# Substitutions in a nanobody modelled against a TipAS antibiotic-recognition domain

The target, a TipAS antibiotic-recognition domain-containing protein from Bacteroidota: MNPDINTVKARFRDEASEIHLRAMKTFEYNTKKLDRQKDENVFQQLTARYADELKRELSQMAENLLAQYGGGTNKHLLYQDFAHQIAYYVSEWLLKVRSM

The starting binder, a 120-residue nanobody: QVQLVESGGGLVQPGGSLRLSCAASGFSLSSSFSSWVRQAPGEGFEWVSSIFKDGNPADGDSAKGRFTTSRDDAKNTLYLQMSNLQPEDTGVYYCATFFRPSEYNYRFSWGQGTQVTVSS

Modelled complex:
Amino acid sequence: MNPDINTVKARFRDEASEIHLRAMKTFEYNTKKLDRQKDENVFQQLTARYADELKRELSQMAENLLAQYGGGTNKHLLYQDFAHQIAYYVSEWLLKVRSM
Amino acid sequence: QVQLVESGGGLVQPGGSLRLSCAASGFSLSSSFSSWVRQAPGEGFEWVSSIFKDGNPADGDSAKGRFTTSRDDAKNTLYLQMSNLQPEDTGVYYCATFFRPSEYNYRFSWGQGTQVTVSS
Repeated sequence: MNPDINTVKARFRDEASEIHLRAMKTFEYNTKKLDRQKDENVFQQLTARYADELKRELSQMAENLLAQYGGGTNKHLLYQDFAHQIAYYVSEWLLKVRSM
Repeated sequence: QVQLVESGGGLVQPGGSLRLSCAASGFSLSSSFSSWVRQAPGEGFEWVSSIFKDGNPADGDSAKGRFTTSRDDAKNTLYLQMSNLQPEDTGVYYCATFFRPSEYNYRFSWGQGTQVTVSS
């Protein structure tokens, strides 16, 4: 009944990585014309918006996968793995603001 | 004014323990996503751990099994409990937070960092 936990982890990991990569490419395209000295507030707001949108999208995918997963001890392990990956990607956006 | 202040770093022997603190002012940590990151000498930044608004933590590979991130909402303070420290853990540790003071306003904040040195 429950799929293999490592298969679910891998699916989430692969999809999260692709979503993150596409967000990064779009962000770089949309920010390449910004002057960090003149447009710093715009840069910070755009960076935070992308981080928030990424967090929401990954959280929704995690909720959907968890809702489909049966009960048991492996469900909380899966939740922890998803939380780890979400935190990793969102923290990467925090690092972008750090370069200011 | 939004501010994050790290403290609790210092010199410790291998295998030792430290607890880092990050005191927040000007906003509530309970409404934010917070992370610990570190930078070793001559290296880039490394994600250590995070804590979500609901208090659920997430640990990076270097922290797994050794470090615990927690938050005291009454003191508006984020903690990183580090154990079994090794020389590779040497670096400056920063807390960083992402929060939304309003629907259309996004905010990042970083502390100044606190030095952790693990040496014989």

The site lay on two helical stretches of the target, roughly Thr47 to Arg56 and Tyr79 to Ser99, and the nanobody met them with all three CDRs and part of its framework. Numbering is sequential along each chain and follows no antibody scheme.

Every structure and outcome here was computed, and none was measured in an assay. Each variant was built from the best design so far, called the reference, and compared with it.

## 1. Glycine in place of Asp59

Asp59, in CDR2, made a backbone hydrogen bond to the target's His84. With glycine there, predicted affinity fell far below that of the reference, and no reliable pose emerged. Glycine keeps the backbone atoms, so its extra flexibility may have unsettled the segment presenting them.

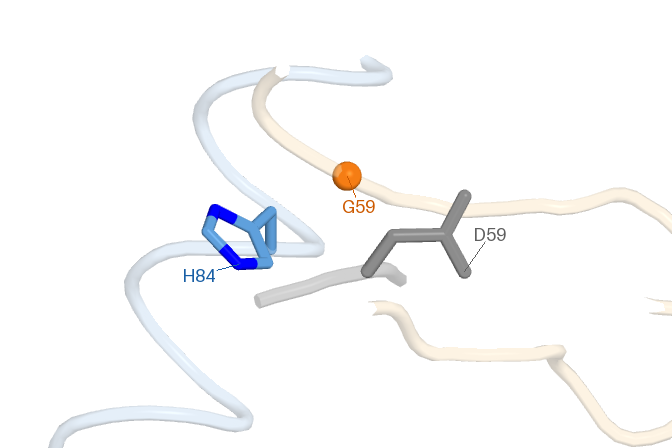
Glycine in place of Asp59 beside the target's His84, with the old side chain gray, the new residue orange and target residues blue. These views use one predicted model apiece and draw its polar contacts as dashes; some don't hold up in repeat predictions, and the text doesn't count them.

## 2. Glutamate in place of Ser35

Ser35, in CDR1, hydrogen-bonded to the target's Ser91. Under this substitution, predicted binding was much worse, and the complex could not be modelled with confidence. A longer, charged side chain probably found neither room nor a compensating charge at this close contact.

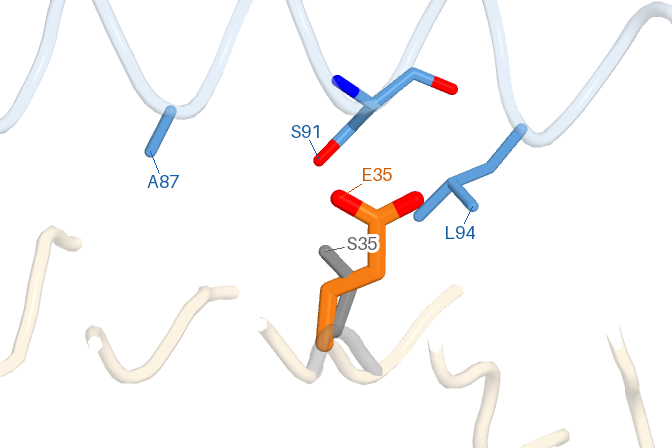
Glutamate in place of Ser35, laid onto the earlier pose, with the target's Ala87, Ser91 and Leu94.

## 3. Tyrosine in place of Phe52

Phe52, in CDR2, rested against the target's Ala83, Ile86 and Ala87. The tyrosine variant was predicted to be a far poorer binder and had no trustworthy pose. Only a hydroxyl had been added, which may have been left without a partner on this nonpolar patch.

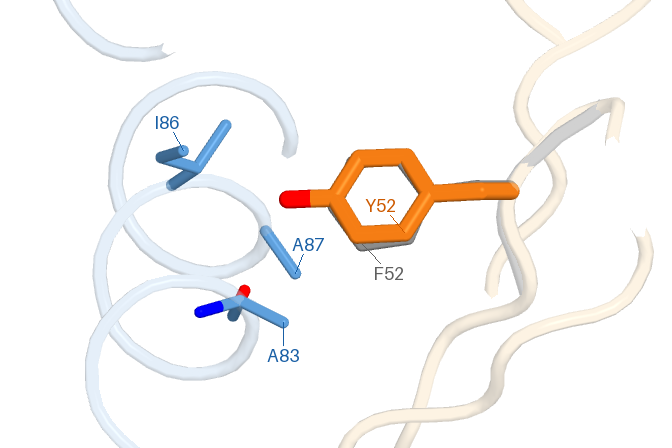
Tyrosine in place of Phe52, laid onto the earlier pose, with the target's Ala83, Ile86 and Ala87.

## 4. Serine in place of Phe108

Phe108, in CDR3, lay against the target's Thr47, Ala48 and Leu94. Compared with the reference, the serine variant showed a large loss of predicted affinity, and its placement was uncertain. A small polar group presumably could not maintain the hydrophobic contact spanning the two helices.

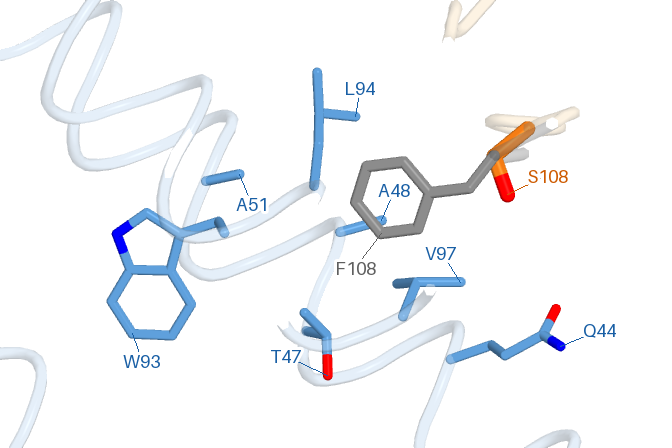
Serine in place of Phe108, laid onto the earlier pose, with target residues including Thr47, Ala48 and Leu94.

## 5. Proline in place of Phe108

Proline next replaced the same ring, which touched the target's Thr47, Ala48 and Leu94. Computationally, this variant bound very unfavorably, again without a dependable pose. Proline is nonpolar, but it restricts the backbone and lacks an amide hydrogen, so it may have distorted the end of CDR3.

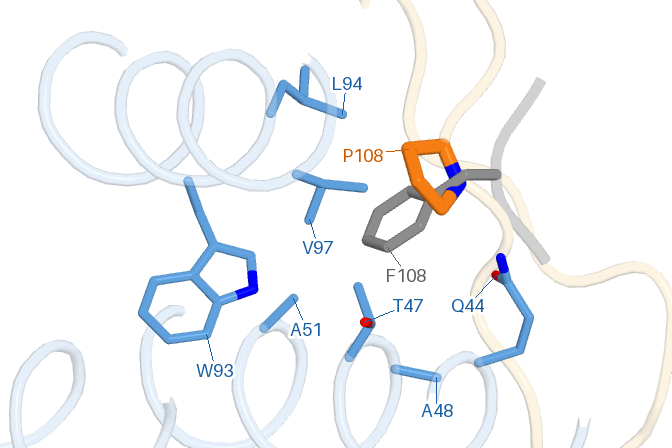
Proline in place of Phe108, with target residues including Thr47, Ala48 and Leu94.

## 6. Isoleucine in place of Ala96

Ala96, at the base of CDR3, had no consistent contact with the target. Isoleucine raised the predicted affinity, and this variant became the reference. The longer side chain reached the target's Leu94, plausibly filling spare room with hydrophobic surface. The gain came even though the binder's Arg100 lost its salt bridge to the target's Asp52.

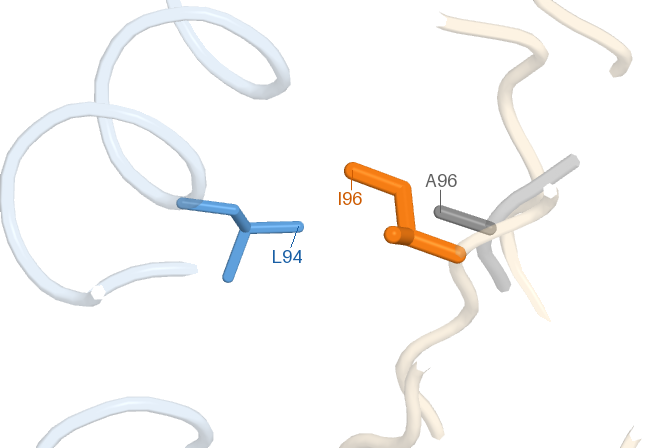
Isoleucine in place of Ala96, with the target's Leu94.

## 7. Valine in place of Ile96, leucine in place of Tyr106 and lysine in place of Arg107

In CDR3, Ile96 touched the target's Leu94, while Arg107 only grazed its Ala48. Tyr106 lay against the target's Ala48, Arg49 and Asp52 and made a backbone hydrogen bond to its Gln45. Under the three substitutions, predicted binding was much worse, with no credible pose. Each was fairly conservative, and the loss could not be assigned to any one of them.

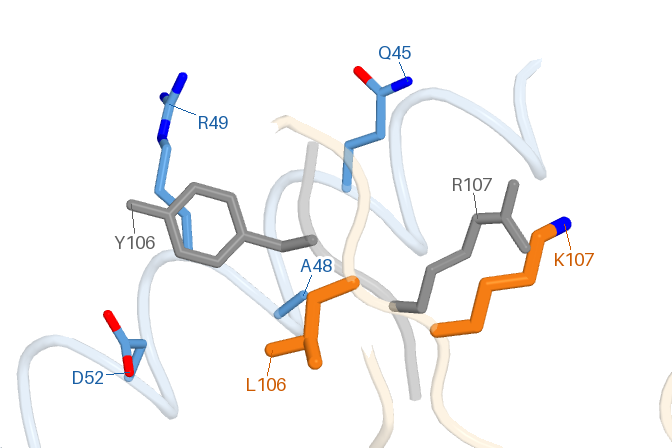
Leucine in place of Tyr106 and lysine in place of Arg107, with the target's Gln45, Ala48, Arg49 and Asp52.

## 8. Leucine in place of Phe98

In the reference, Phe98 of CDR3 contacted the target's Ala51, Asp52, Lys55, Val90 and Leu94. The leucine variant was predicted to be a better binder and was carried forward. Leu98 settled against the target's Ala48, Ala51 and Asp52, and the binder's Asn56 came to touch the target's Tyr79. The smaller hydrophobic side chain may have let the nanobody seat more comfortably.

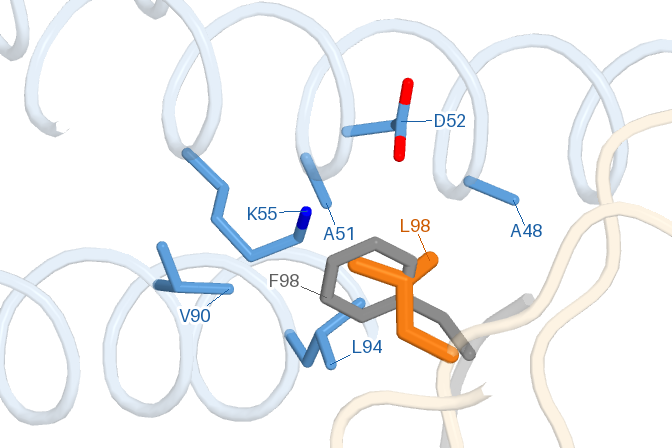
Leucine in place of Phe98, with the target's Ala48, Ala51, Asp52, Lys55, Val90 and Leu94.

## 9. Serine in place of Tyr106

Tyr106 still covered the target's Ala48, Arg49 and Asp52, with its backbone bonded to Gln45. The serine variant showed essentially no change in predicted affinity, so the reference stood. Ser106 touched the target's Ala48 and hydrogen-bonded to Asp52, and the binder's Arg100 no longer sat near the target's Arg56. These changes may have offset the lost contacts.

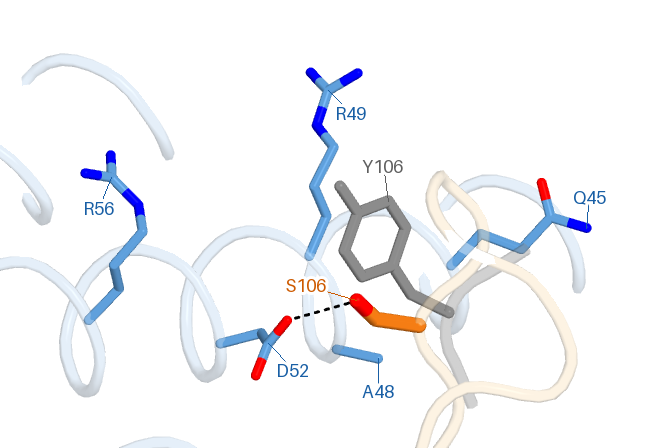
Serine in place of Tyr106, with the target's Gln45, Ala48, Arg49, Asp52 and Arg56.

## 10. Serine in place of Arg100

Arg100, in CDR3, sat close to the like charge of the target's Arg56. Computationally, the serine variant bound far less favorably than the reference. Ser100 hydrogen-bonded to the target's Asp52, but the binder's Asn56 lost the target's Tyr79, and its Phe108 lost the target's Gln44. The local chemistry looked improved, so the cost may have come from a wider shift in this particular background.

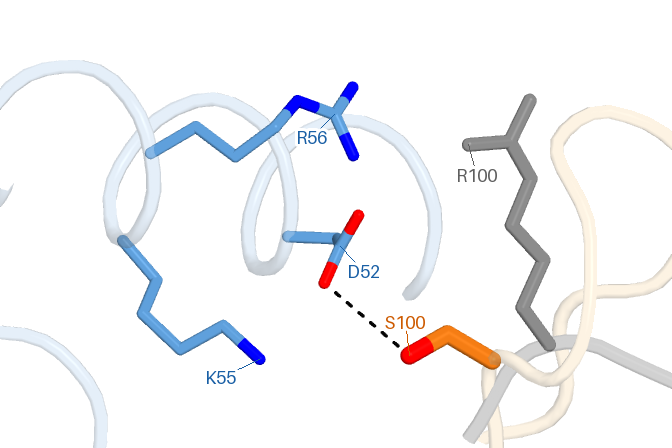
Serine in place of Arg100, with the target's Asp52, Lys55 and Arg56.

## 11. Valine in place of Phe108

Phe108 now touched the target's Gln44, Thr47, Ala48 and Leu94. With valine, predicted affinity rose, giving a new reference. Val108 retained only the target's Ala48 and Leu94. Taken with the earlier serine and proline variants, this suggested that the position needed a nonpolar side chain on an ordinary backbone, with no need for aromatic bulk.

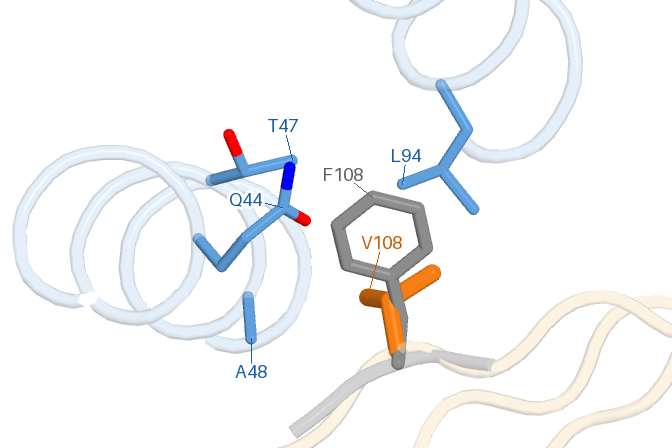
Valine in place of Phe108, with the target's Gln44, Thr47, Ala48 and Leu94.

## 12. Tryptophan in place of Phe52

Phe52 still sat on the target's Ala83, Ile86 and Ala87. Under this substitution, predicted binding was about the same, and phenylalanine stayed. Trp52 kept those contacts, reached the target's Lys55 and hydrogen-bonded to the backbone of Ala83, while the binder's Leu98 lost the target's Asp52. Size alone thus seemed unlikely to explain the tyrosine result, although the backgrounds differed. The indole's polar group had found a partner, as the hydroxyl perhaps could not.

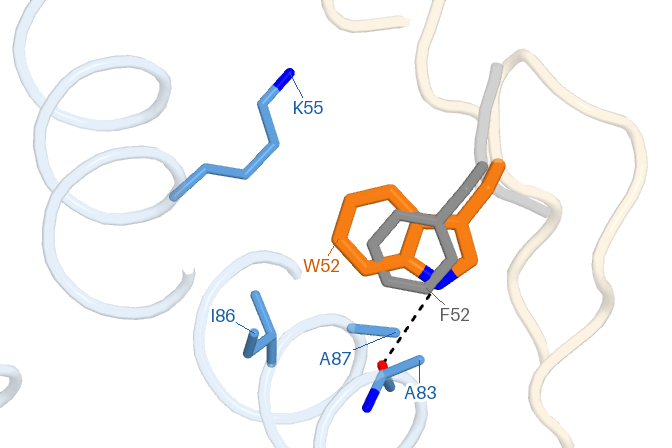
Tryptophan in place of Phe52, with the target's Lys55, Ala83, Ile86 and Ala87.

## 13. Threonine in place of Asn105

Asn105, in CDR3, hydrogen-bonded to the target's Gln45. Threonine was predicted to be a neutral change and was not kept. It only brushed Gln45, while the binder's Arg100 gained contact with the target's Asp52. The hydrogen bond was probably worth little, or easily compensated.

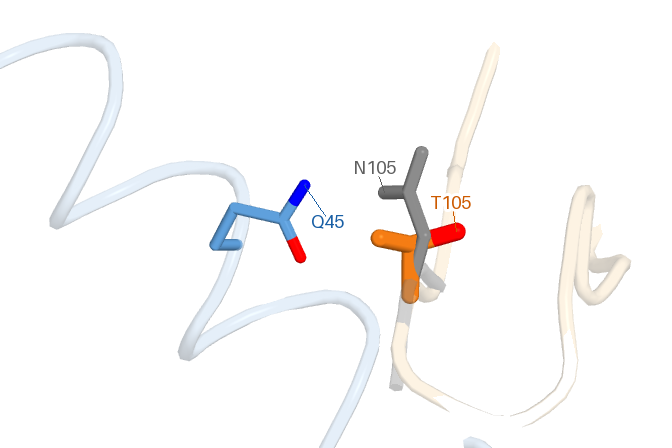
Threonine in place of Asn105, with the target's Gln45.

## 14. Isoleucine in place of Arg100

Arg100 remained near the target's Arg56. Compared with the reference, the isoleucine variant showed a loss of predicted affinity. Ile100 lay against the target's Asp52, and the binder's Leu98 lost contact with that residue. A nonpolar group is a poor partner for a carboxylate, and once again removing the positive charge had not been enough to help.

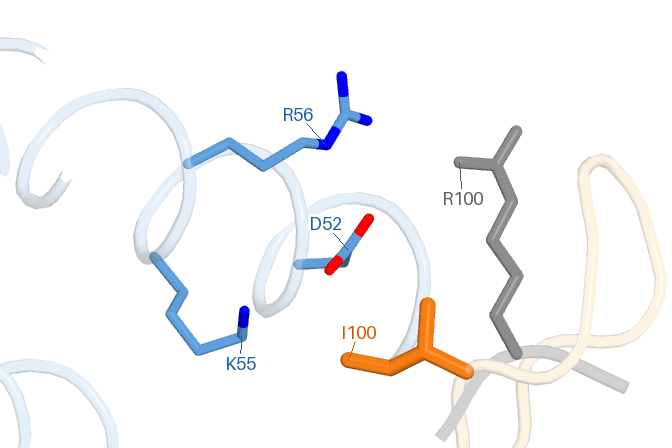
Isoleucine in place of Arg100, with the target's Asp52, Lys55 and Arg56.

## 15. Proline in place of Arg107

Arg107 made only a glancing contact with the target's Ala48. Computationally, the proline variant bound much less favorably. Pro107 had no lasting target contact, and the binder's Phe33, Phe45 and Tyr106 lost the target's Lys55, Arg98 and Asp52, respectively. Such scattered losses suggested that the altered CDR3 backbone had shifted the whole interface.

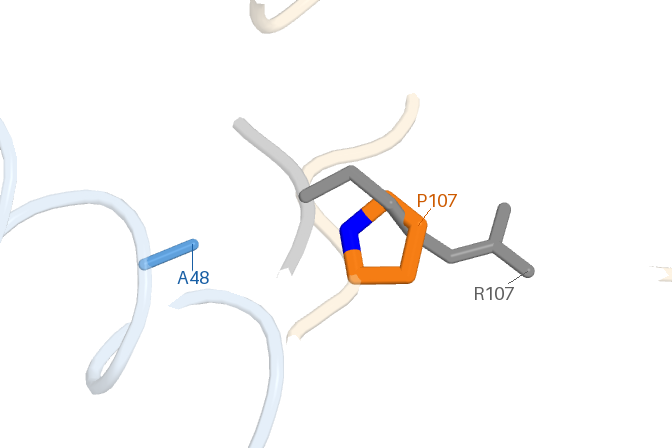
Proline in place of Arg107, with the target's Ala48.

## 16. Serine in place of Lys53, Arg100 and Tyr106

Lys53, in CDR2, had no regular target contact. Arg100 was near the target's Arg56, and Tyr106 lay on its Ala48, Arg49 and Asp52. Together, the three serines raised predicted affinity, and the variant became the reference.

Ser53 made no steady contact, Ser100 hydrogen-bonded to the target's Asp52, and Ser106 touched its Ala48. Alone, and before Val108 was introduced, Ser100 had been very unfavorable and Ser106 neutral. Shedding two positive charges might have suited a surface bearing Lys55 and Arg56, but the effect evidently depended on context, and no single substitution could be credited.

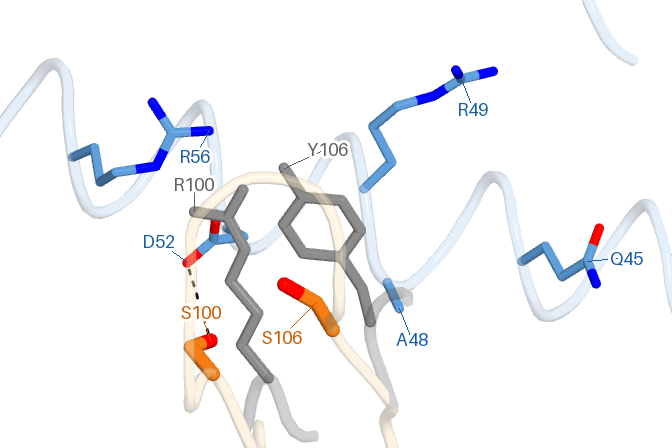
Serine in place of Tyr106 and Arg100, with the target's Gln45, Ala48, Arg49, Asp52 and Arg56.

## 17. Histidine in place of Ser50

Ser50, in CDR2, hydrogen-bonded to the target's Ser91. With histidine, predicted binding was far worse. His50 also bonded to Ser91 and pressed against the target's Ala87, but the binder's Trp47 lost its own bond to Ser91. The ring probably crowded a closely fitted polar cluster.

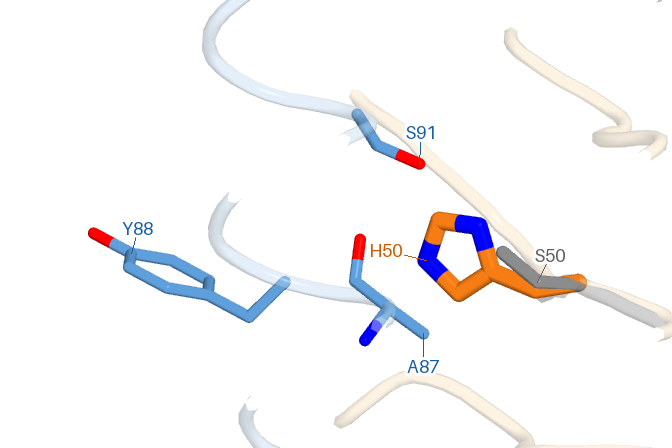
Histidine in place of Ser50, with the target's Ala87, Tyr88 and Ser91.

## 18. Alanine in place of Ser50 and Ile96, and phenylalanine in place of Glu103

Ser50 bonded to the target's Ser91. Ile96 by now only skimmed the target's Leu94 and Leu95, as Glu103 of CDR3 did its Arg56. The combination was predicted to be a worse binder and was set aside.

Ala50 lost the hydrogen bond, Ala96 touched the target's Leu94, and Phe103 grazed its Asp52 and Arg56. The binder's Phe33 and Trp110 gained the target's Leu94, and its Tyr94 gained Arg98, while its Leu98 lost the target's Lys55. The missing hydrogen bond or the removal of a negative charge near Arg56 could have contributed, but the causes were not separable.

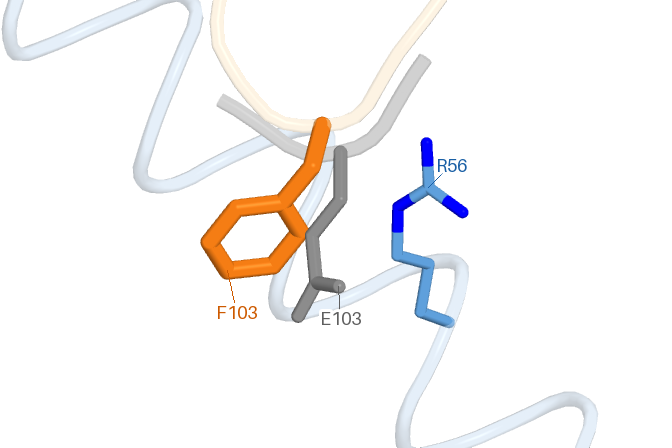
Phenylalanine in place of Glu103, with the target's Arg56.

## The resulting design

Variant 16 was the best overall: QVQLVESGGGLVQPGGSLRLSCAASGFSLSSSFSSWVRQAPGEGFEWVSSIFSDGNPADGDSAKGRFTTSRDDAKNTLYLQMSNLQPEDTGVYYCITLFSPSEYNSRVSWGQGTQVTVSS

It carried Ser53, Ile96, Leu98, Ser100, Ser106 and Val108. Its interface was modelled with confidence, and its predicted binding was far better than that of the starting nanobody.

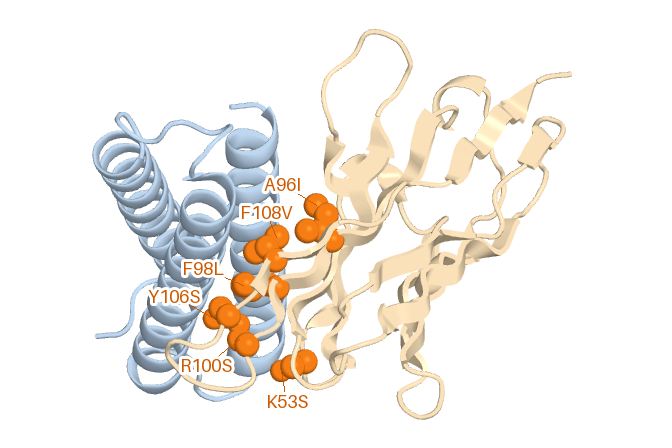
The whole final complex, with the target pale blue, the binder pale orange and side chains differing from the start as orange spheres.

## What the predictions favor

Along the target's helix from Ala83 to Arg98, the models favored broad hydrophobic coverage. The binder's Phe33, Trp47 and Phe52 surrounded the target's Ala87, while Val37, Phe45 and Trp110 covered its Leu95. Of these, only position 52 was varied, and it accepted phenylalanine or tryptophan.

The target's Ser91 took hydrogen bonds from the binder's Ser35, Trp47 and Ser50, and small hydroxyl side chains were preferred at 35 and 50. Asp59, whose backbone bonded to the target's His84, also appeared worth keeping.

In CDR3, the predictions favored aliphatic side chains: isoleucine at 96 near the target's Leu94, leucine at 98 against its Ala51, Asp52 and Lys55, and valine at 108 between its Ala48 and Leu94. Serines at 53, 100 and 106 were favored as a set.

They argued against glutamate at 35, histidine at 50, tyrosine at 52, glycine at 59, serine at 108, proline at 107 or 108, and replacing Arg100 on its own. Extra contacts were no guide in themselves, since smaller side chains at 98 and 108 touched less of the target yet improved predicted binding.